Reshaping a Minibinder for a Bacterial Methyltransferase

The starting design is a 63-residue minibinder that rests its first and third helices against the strands and neighbouring loops of a bacterial methyltransferase. Every effect on binding described here, like every structure, is computed rather than measured.

Target: MSAYQPVLDPACGGRMFWFDKSDDRVLFGDVRDESWELCDGRRFDVKPDMLMDYRDLPFPDGTFRMVVLDPPHLRNAGETSYMAQKYGCLDQETWKADLKTMFSECFRVLKEHGVLIFKWNETQIPVSQILKLTAHKPLFGNKQPNRTGTHWIVFMKEDAK

Starting binder: MDDDDDDDDEIRQFLVEMAVRIFARTNGMDPEELRARLQEIRREAADTDELMRSIIQLWLESL

Folding the sequences together gives this model.
């Protein structure tokens, strides 16, 4: 019996992806735990179930059946603190190493035959550069982005030989 | 040649077929019922993001 929920979202942000933002089958993680008042008066919360850094996940090998991952994007030179606070930002100098380590950790914590569902918007960084950061091959994913530049890419962790 | 750029539809069908395979392997659902439900979700989803969200939701409901 697993001590954890079957699904991990380790960069959950405001949980905008999920229909049920309080689904108890999902462990919502983020490196941030913060609240903001947006300039229009609305609140934006990053309130994970558990603080975590996806470069060093605090879980044993083979913990989760599924990882859903929508990582942050690079900070644009003209991007306001609002956008960086709402979505988080990759570090301009270290993002390749950070994402490479991210992939390694996500696959480590997946069970055998576990599934990584990875969302990537290629507006700033082409998806081809992202896929080079892991030796794992996608099981499937859209070859062309949707209208907003988004790819959904699915990996399955294979058995060790 | 007049290519009909219907890549979203092909992508969505691939997602359905792979979801059938994943669900059968992970959750042991009836493949015929599963395929029928996933094709309904495919038809109802407005875009690939909504499709993926709905697929994950169905996976969660099958636990």

In helix 1, binder L15 and M18 lean on target F140, while I22 meets target V115, L139 and V154. In helix 3, binder D49 and M52 contact target W152, and I56 nestles among target F17, W18, V68 and I117. Replacements are always in the binder, and each candidate is compared with the parent, the best design so far.

Q: Tell me plainly whether R25Y, D49E and S54P help or harm binding.

A: They are predicted to harm it, leaving no reliable binding pose. Binder R25 originally touches target M156, and D49 bonds with target K119 and W152. A longer acid may misplace those bonds, and proline may disrupt helix 3. The parent stays.

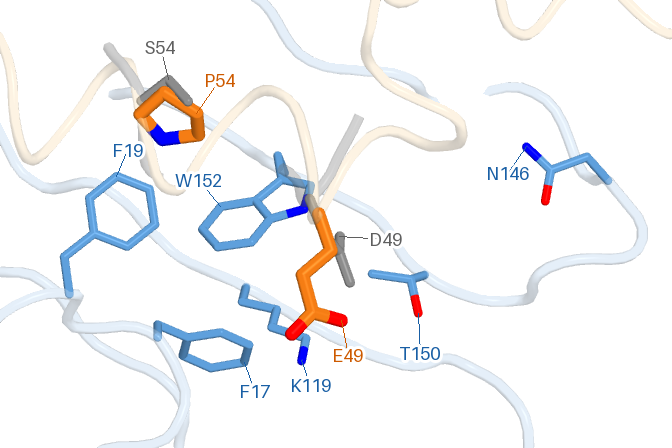
D49E and S54P near target F19, K119 and W152, with old side chains gray, new ones orange and target residues blue. In every panel, a dashed line is a polar contact in that particular model; the text follows the consensus of the predictions, so the two can differ.

Q: Do M18E, R53K and L60V compromise recognition of the target?

A: No, predicted recognition is about the same, and the parent stays. Binder E18 still leans on target F140, and K53 bonds to the backbone of target M16 instead of F17. V60 trades a backbone hydrogen bond to target R25 for contacts with target V7, W18 and M66.

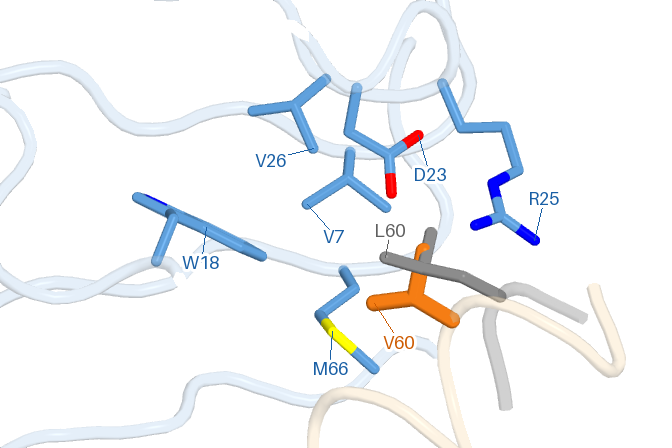
L60V beside target V7, W18, R25 and M66.

Q: Should the combination R53K, I56V, L60A and E61M be avoided?

A: Yes, predicted binding drops, and no convincing pose emerges. Binder I56 and L60 both shrink, which may leave gaps beside target F17, W18 and R25.

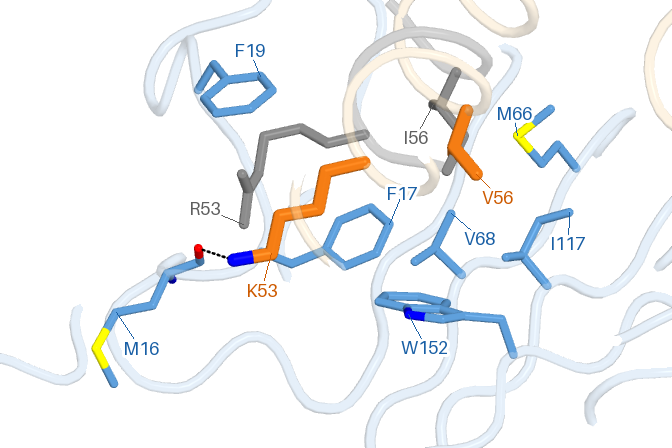
I56V and R53K near target F17, F19 and I117.

Q: How do L15F, I22L, N27L and W59Y alter the way the binder recognises the target?

A: Modelled recognition improves, and this becomes the parent. Binder F15 keeps target F140 and adds W152, plausibly because a broad ring can span both aromatics. L22 retains target L139 and V154, L27 loses the hydrogen bond to target R65, and Y59 keeps only target M66. No replacement can be credited alone.

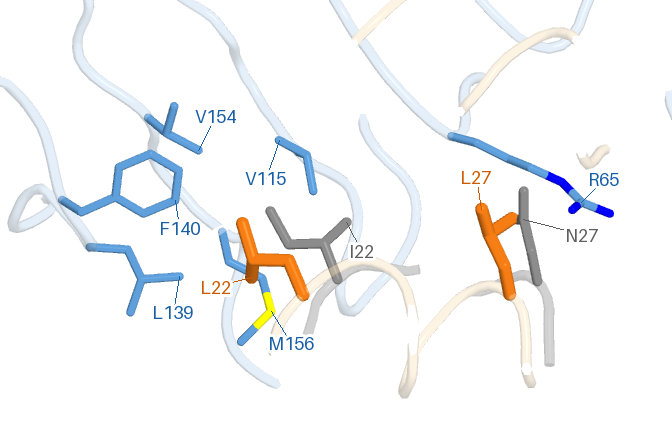
I22L and N27L near target R65, L139 and V154.

Q: Tell me plainly, does T48L help or harm?

A: It helps predicted binding and is carried forward. Binder T48 hydrogen-bonds to target N146, whereas L48 lies against target N142 and W152. Covering the tryptophan with a nonpolar side chain seems worth more than that bond, even as the salt bridge from binder D49 to target K119 disappears.

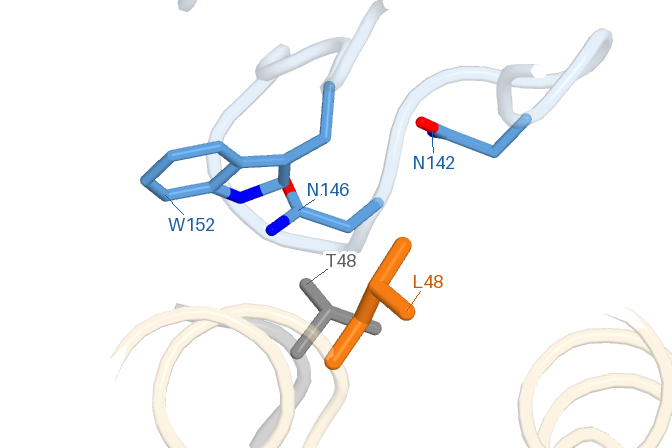
T48L among target N142, N146 and W152.

Q: Do M18E, L22A and M52Q compromise recognition?

A: Yes, severely in the prediction, which finds no dependable pose. In the parent, binder L22 touches target V115 and M156, and M52 covers target I117 and W152. Shrinking one and making the other polar probably weakens this greasy centre; M18E has already appeared in a neutral candidate.

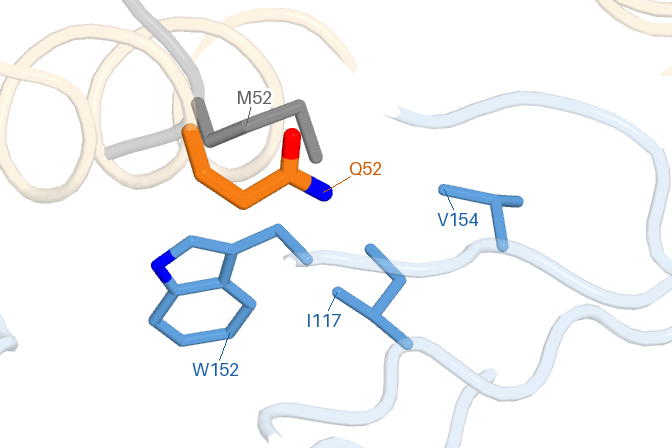
M52Q near target I117, W152 and V154.

Q: Should D49F, Q57I, L60E and E61W be avoided?

A: As a set, yes: predicted binding falls sharply, without a trustworthy pose. Phenylalanine cannot make binder D49's hydrogen bonds to target N146 and W152, and glutamate puts charge where L60 meets target V7 and W18. Either could be costly.

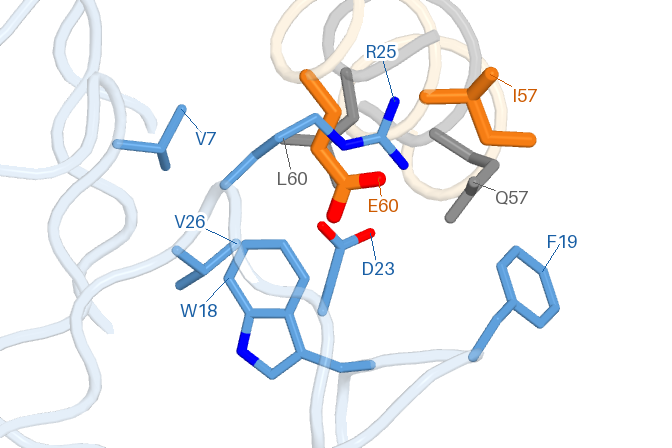
L60E and Q57I, laid onto the parent's pose, near target V7, W18, F19 and R25.

Q: How do I11L, F14Y and M18E alter recognition?

A: Recognition is predicted to improve, and the candidate becomes the parent. Binder L11 settles against target N142, which I11 only grazes. Y14 eases away from target F140, while E18 stays against it and L22 gains contact with it. The closer fit at binder 11 and 22 may contribute, but the effects are not separated.

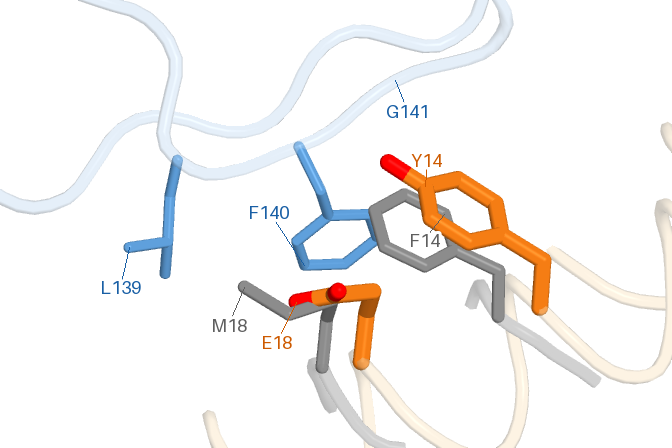
M18E and F14Y near target L139, F140 and G141.

Q: Plainly, does L27I help or harm the binder?

A: It harms predicted binding greatly. Binder L27 merely brushes target R65, and I27 has no lasting contact, so the direct contacts do not explain the drop. Isoleucine branches close to the backbone and may disturb helix 1; nearby, binder T26 loses target M156.

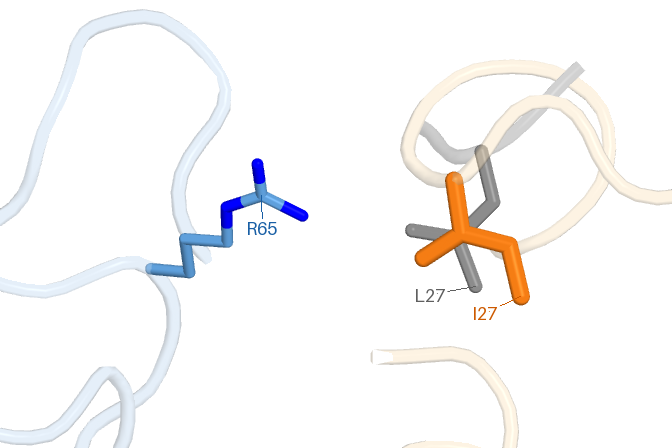
L27I near target R65.

Q: Do D8R, R53N, I56A and L63Q compromise recognition?

A: Yes, modelled recognition is much worse, and the binder shifts position. Binder R8 loses the salt bridge D8 makes with target R147. A56 keeps target F17 and M66 but gives up W18, I117 and W152, probably leaving a hollow. N53 preserves the old contacts, and Q63 loses target P6 while bonding to R65.

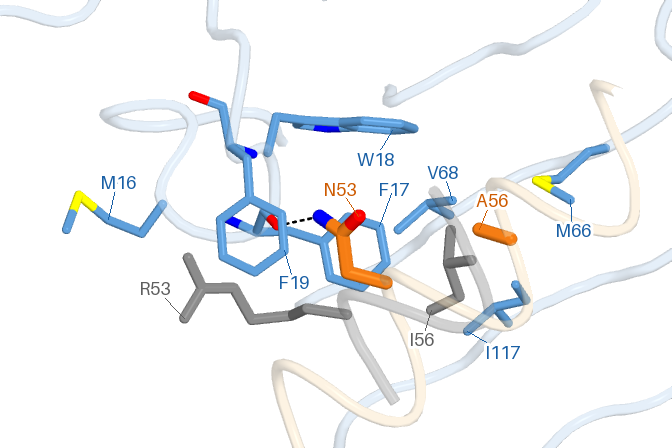
I56A and R53N near target F17, W18, F19 and I117.

Q: Should M1S, D5E, R12M and L60V be avoided?

A: No, together they boost predicted binding and form the new parent. Binder V60 keeps leucine's contacts with target V7, W18 and R25, dropping V26. E5 just skims target R147, and positions 1 and 12 have no settled contact before or after. The contacts offer no clear reason for the gain.

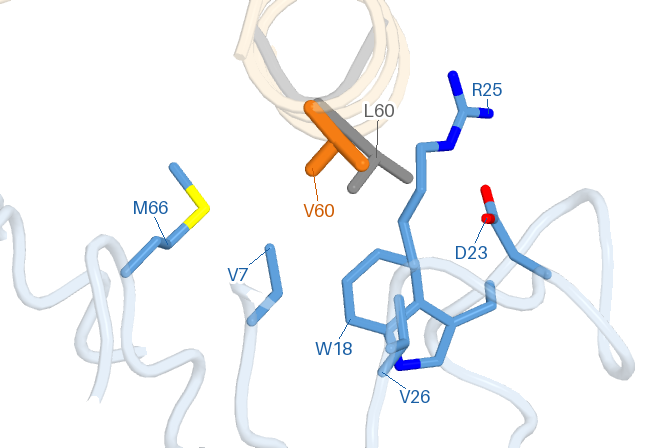
L60V beside target V7, W18, R25 and V26.

Q: How do D7A, T26S and A46R alter recognition?

A: Predicted recognition is essentially unchanged, so the parent stays. Binder S26 exchanges threonine's contact with target M156 for a hydrogen bond to the backbone of target H113. Positions 7 and 46 remain clear of the target.

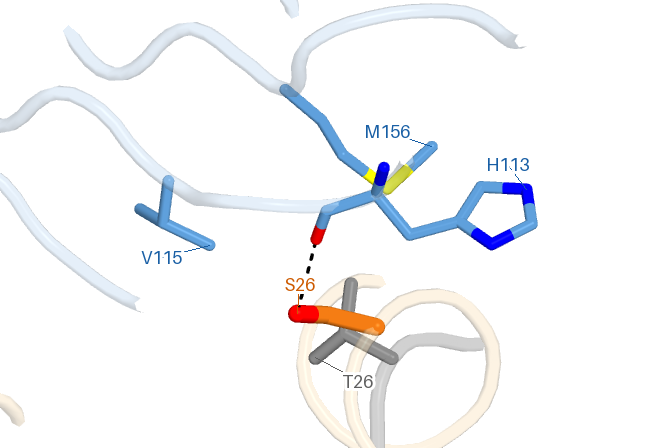
T26S near target H113, V115 and M156.

Q: Tell me plainly whether S54G helps or harms.

A: Neither, really, in the prediction, and it is not kept. Serine and glycine both scarcely reach target F19, so little seems to rest on this side chain, although binder I56 loses target W152.

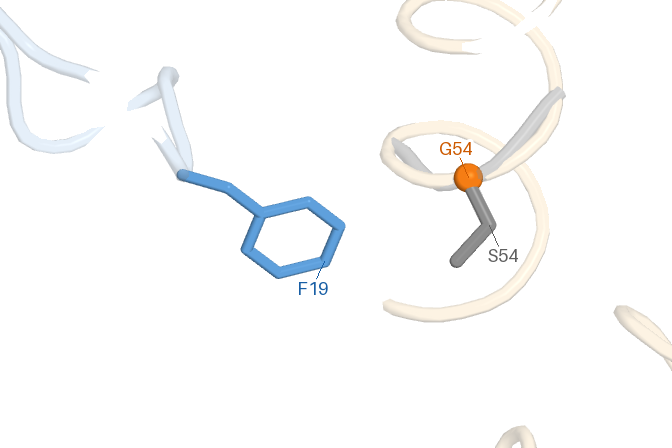
S54G beside target F19.

Q: Do E5K, F15W, M52E and S54A compromise recognition?

A: Yes, predicted recognition suffers badly. Binder W15 keeps target F140 and W152 but trades G141 and N142 for V154. K5 loses a faint touch on target R147, and A54 leans on target F19. E52 adds a hydrogen bond to target W152, yet binder L48 loses that ring. Charge in this nonpolar patch, or extra bulk at 15, may be responsible.

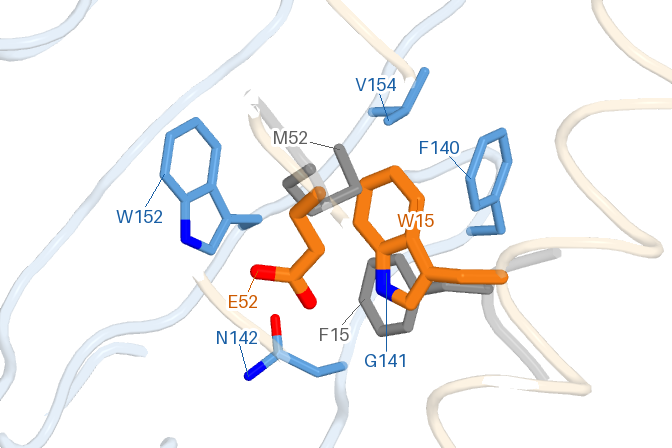
F15W and M52E near target F140, N142, W152 and V154.

Q: Should D8E, T26S and S54G be avoided?

A: Not necessarily; they are predicted to be neutral, and the parent stays. Binder E8 still lies against target R147, with a hydrogen bond to its backbone replacing the salt bridge. S26 swaps target M156 for bonds to R65 and H113, and G54 remains peripheral.

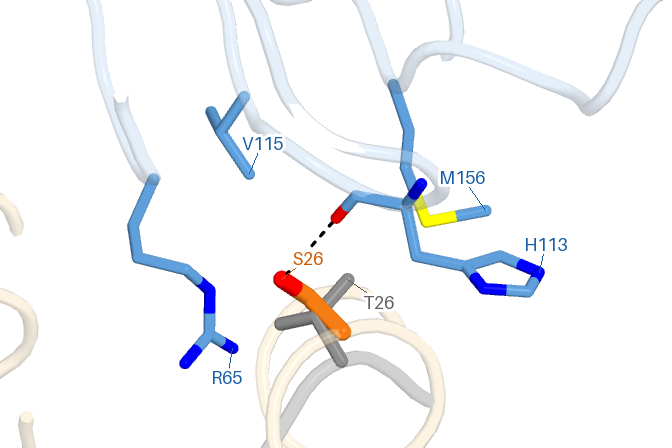
T26S near target R65, H113 and M156.

Q: How do L22N, L48Q, M52L and V60I alter recognition?

A: Modelled recognition worsens greatly, and no credible pose is found. Binder L22 normally covers target V115 and F140, and L48 covers target W152. Polar amides probably suit those surfaces poorly, though the milder changes at 52 and 60 may contribute.

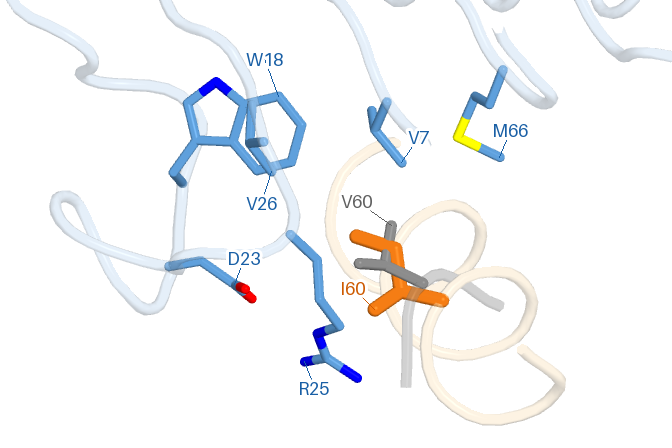
V60I near target V7, W18 and R25.

Q: Plainly, do L48E, M52Q, V60L and L63F help or harm?

A: They do heavy harm to predicted binding, leaving the pose uncertain. Binder L48 and M52, both against target W152, turn polar together, which is the likeliest cause. Leucine at 60 has served in earlier parents, while F63 adds bulk where L63 meets target P6 and R65.

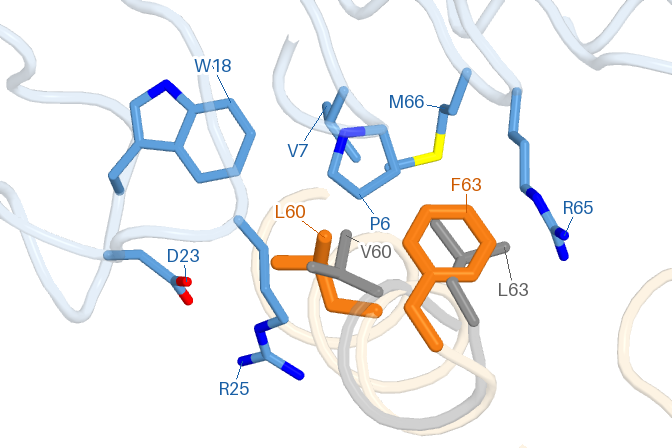
V60L and L63F near target P6, V7, R25 and R65.

Q: Does T26S alone compromise recognition?

A: No, predicted recognition is largely unaffected, and the parent stays. Binder S26 again loses target M156, while bonding through its own backbone to target R65 and reaching the backbone of target H113. The gains and losses apparently balance.

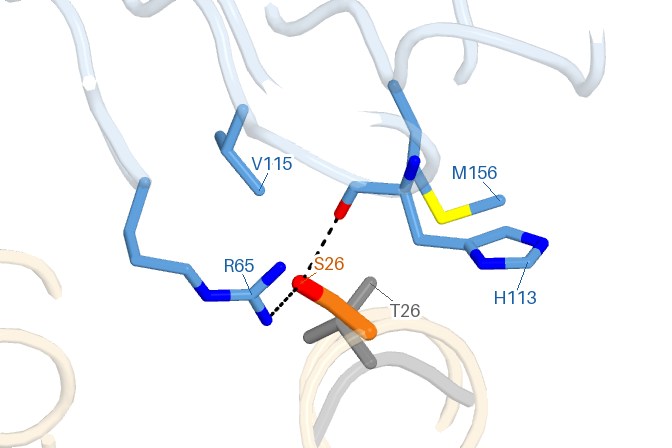
T26S beside target R65, H113, V115 and M156.

Q: Should E5V, D8W, L22F and V60W be avoided?

A: Together, yes: predicted binding drops steeply, with no well-defined pose. Binder D8 surrenders the charge that pairs with target R147. Large rings at 22 and 60 may also crowd the spaces beside target V115 and F140, and V7 and W18, respectively.

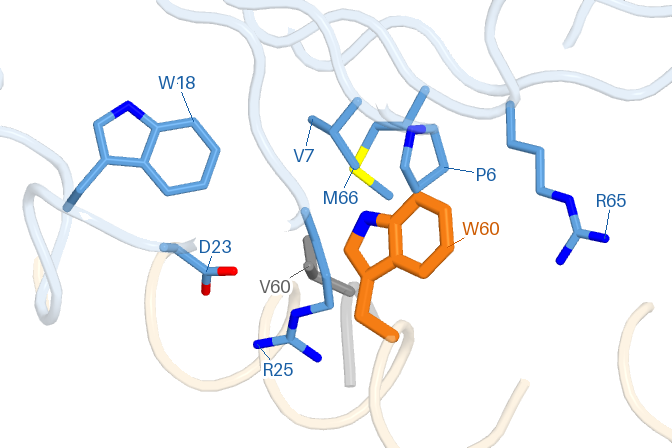
V60W near target V7, W18, R25 and M66.

The best design overall is the parent formed by M1S, D5E, R12M and L60V. It also carries I11L, F14Y, L15F, M18E, I22L, N27L, T48L and W59Y. It is predicted to bind far better than the start, with a confidently modelled interface.

Final binder: SDDDEDDDDELMQYFVEEAVRLFARTLGMDPEELRARLQEIRREAADLDELMRSIIQLYVESL

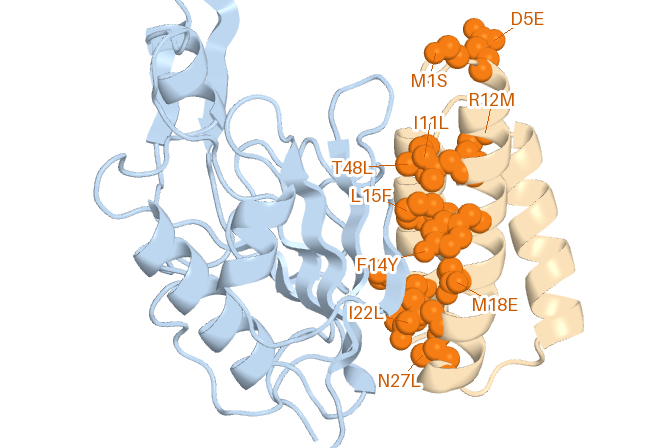
The final complex, with the target pale blue, the binder pale orange and side chains that differ from the start as orange spheres.

What does this target want? The predictions favor nonpolar cover for target W152 and F140, supplied by binder F15, L22, L48 and M52. Leucine at 48 has the clearest support, since it brings a predicted gain by itself. Along helix 3, they favor isoleucine at binder 56 against target F17, W18 and I117, and valine or leucine at 60 against target V7, W18 and R25.

Around this centre, the favored design has polar anchors: binder D8 pairs with target R147, D49 hydrogen-bonds to target N146, T148 and W152, and R53 bonds to the backbone of target F17. Binder 26 accepts threonine or serine, and 54 serine or glycine.

The predictions argue against isoleucine at binder 27. More tentatively, because these replacements come in groups, they disfavor polar or charged side chains at 22, 48 and 52, smaller ones at 22 and 56, large rings at 22 and 60, and loss of the acids at 8 and 49.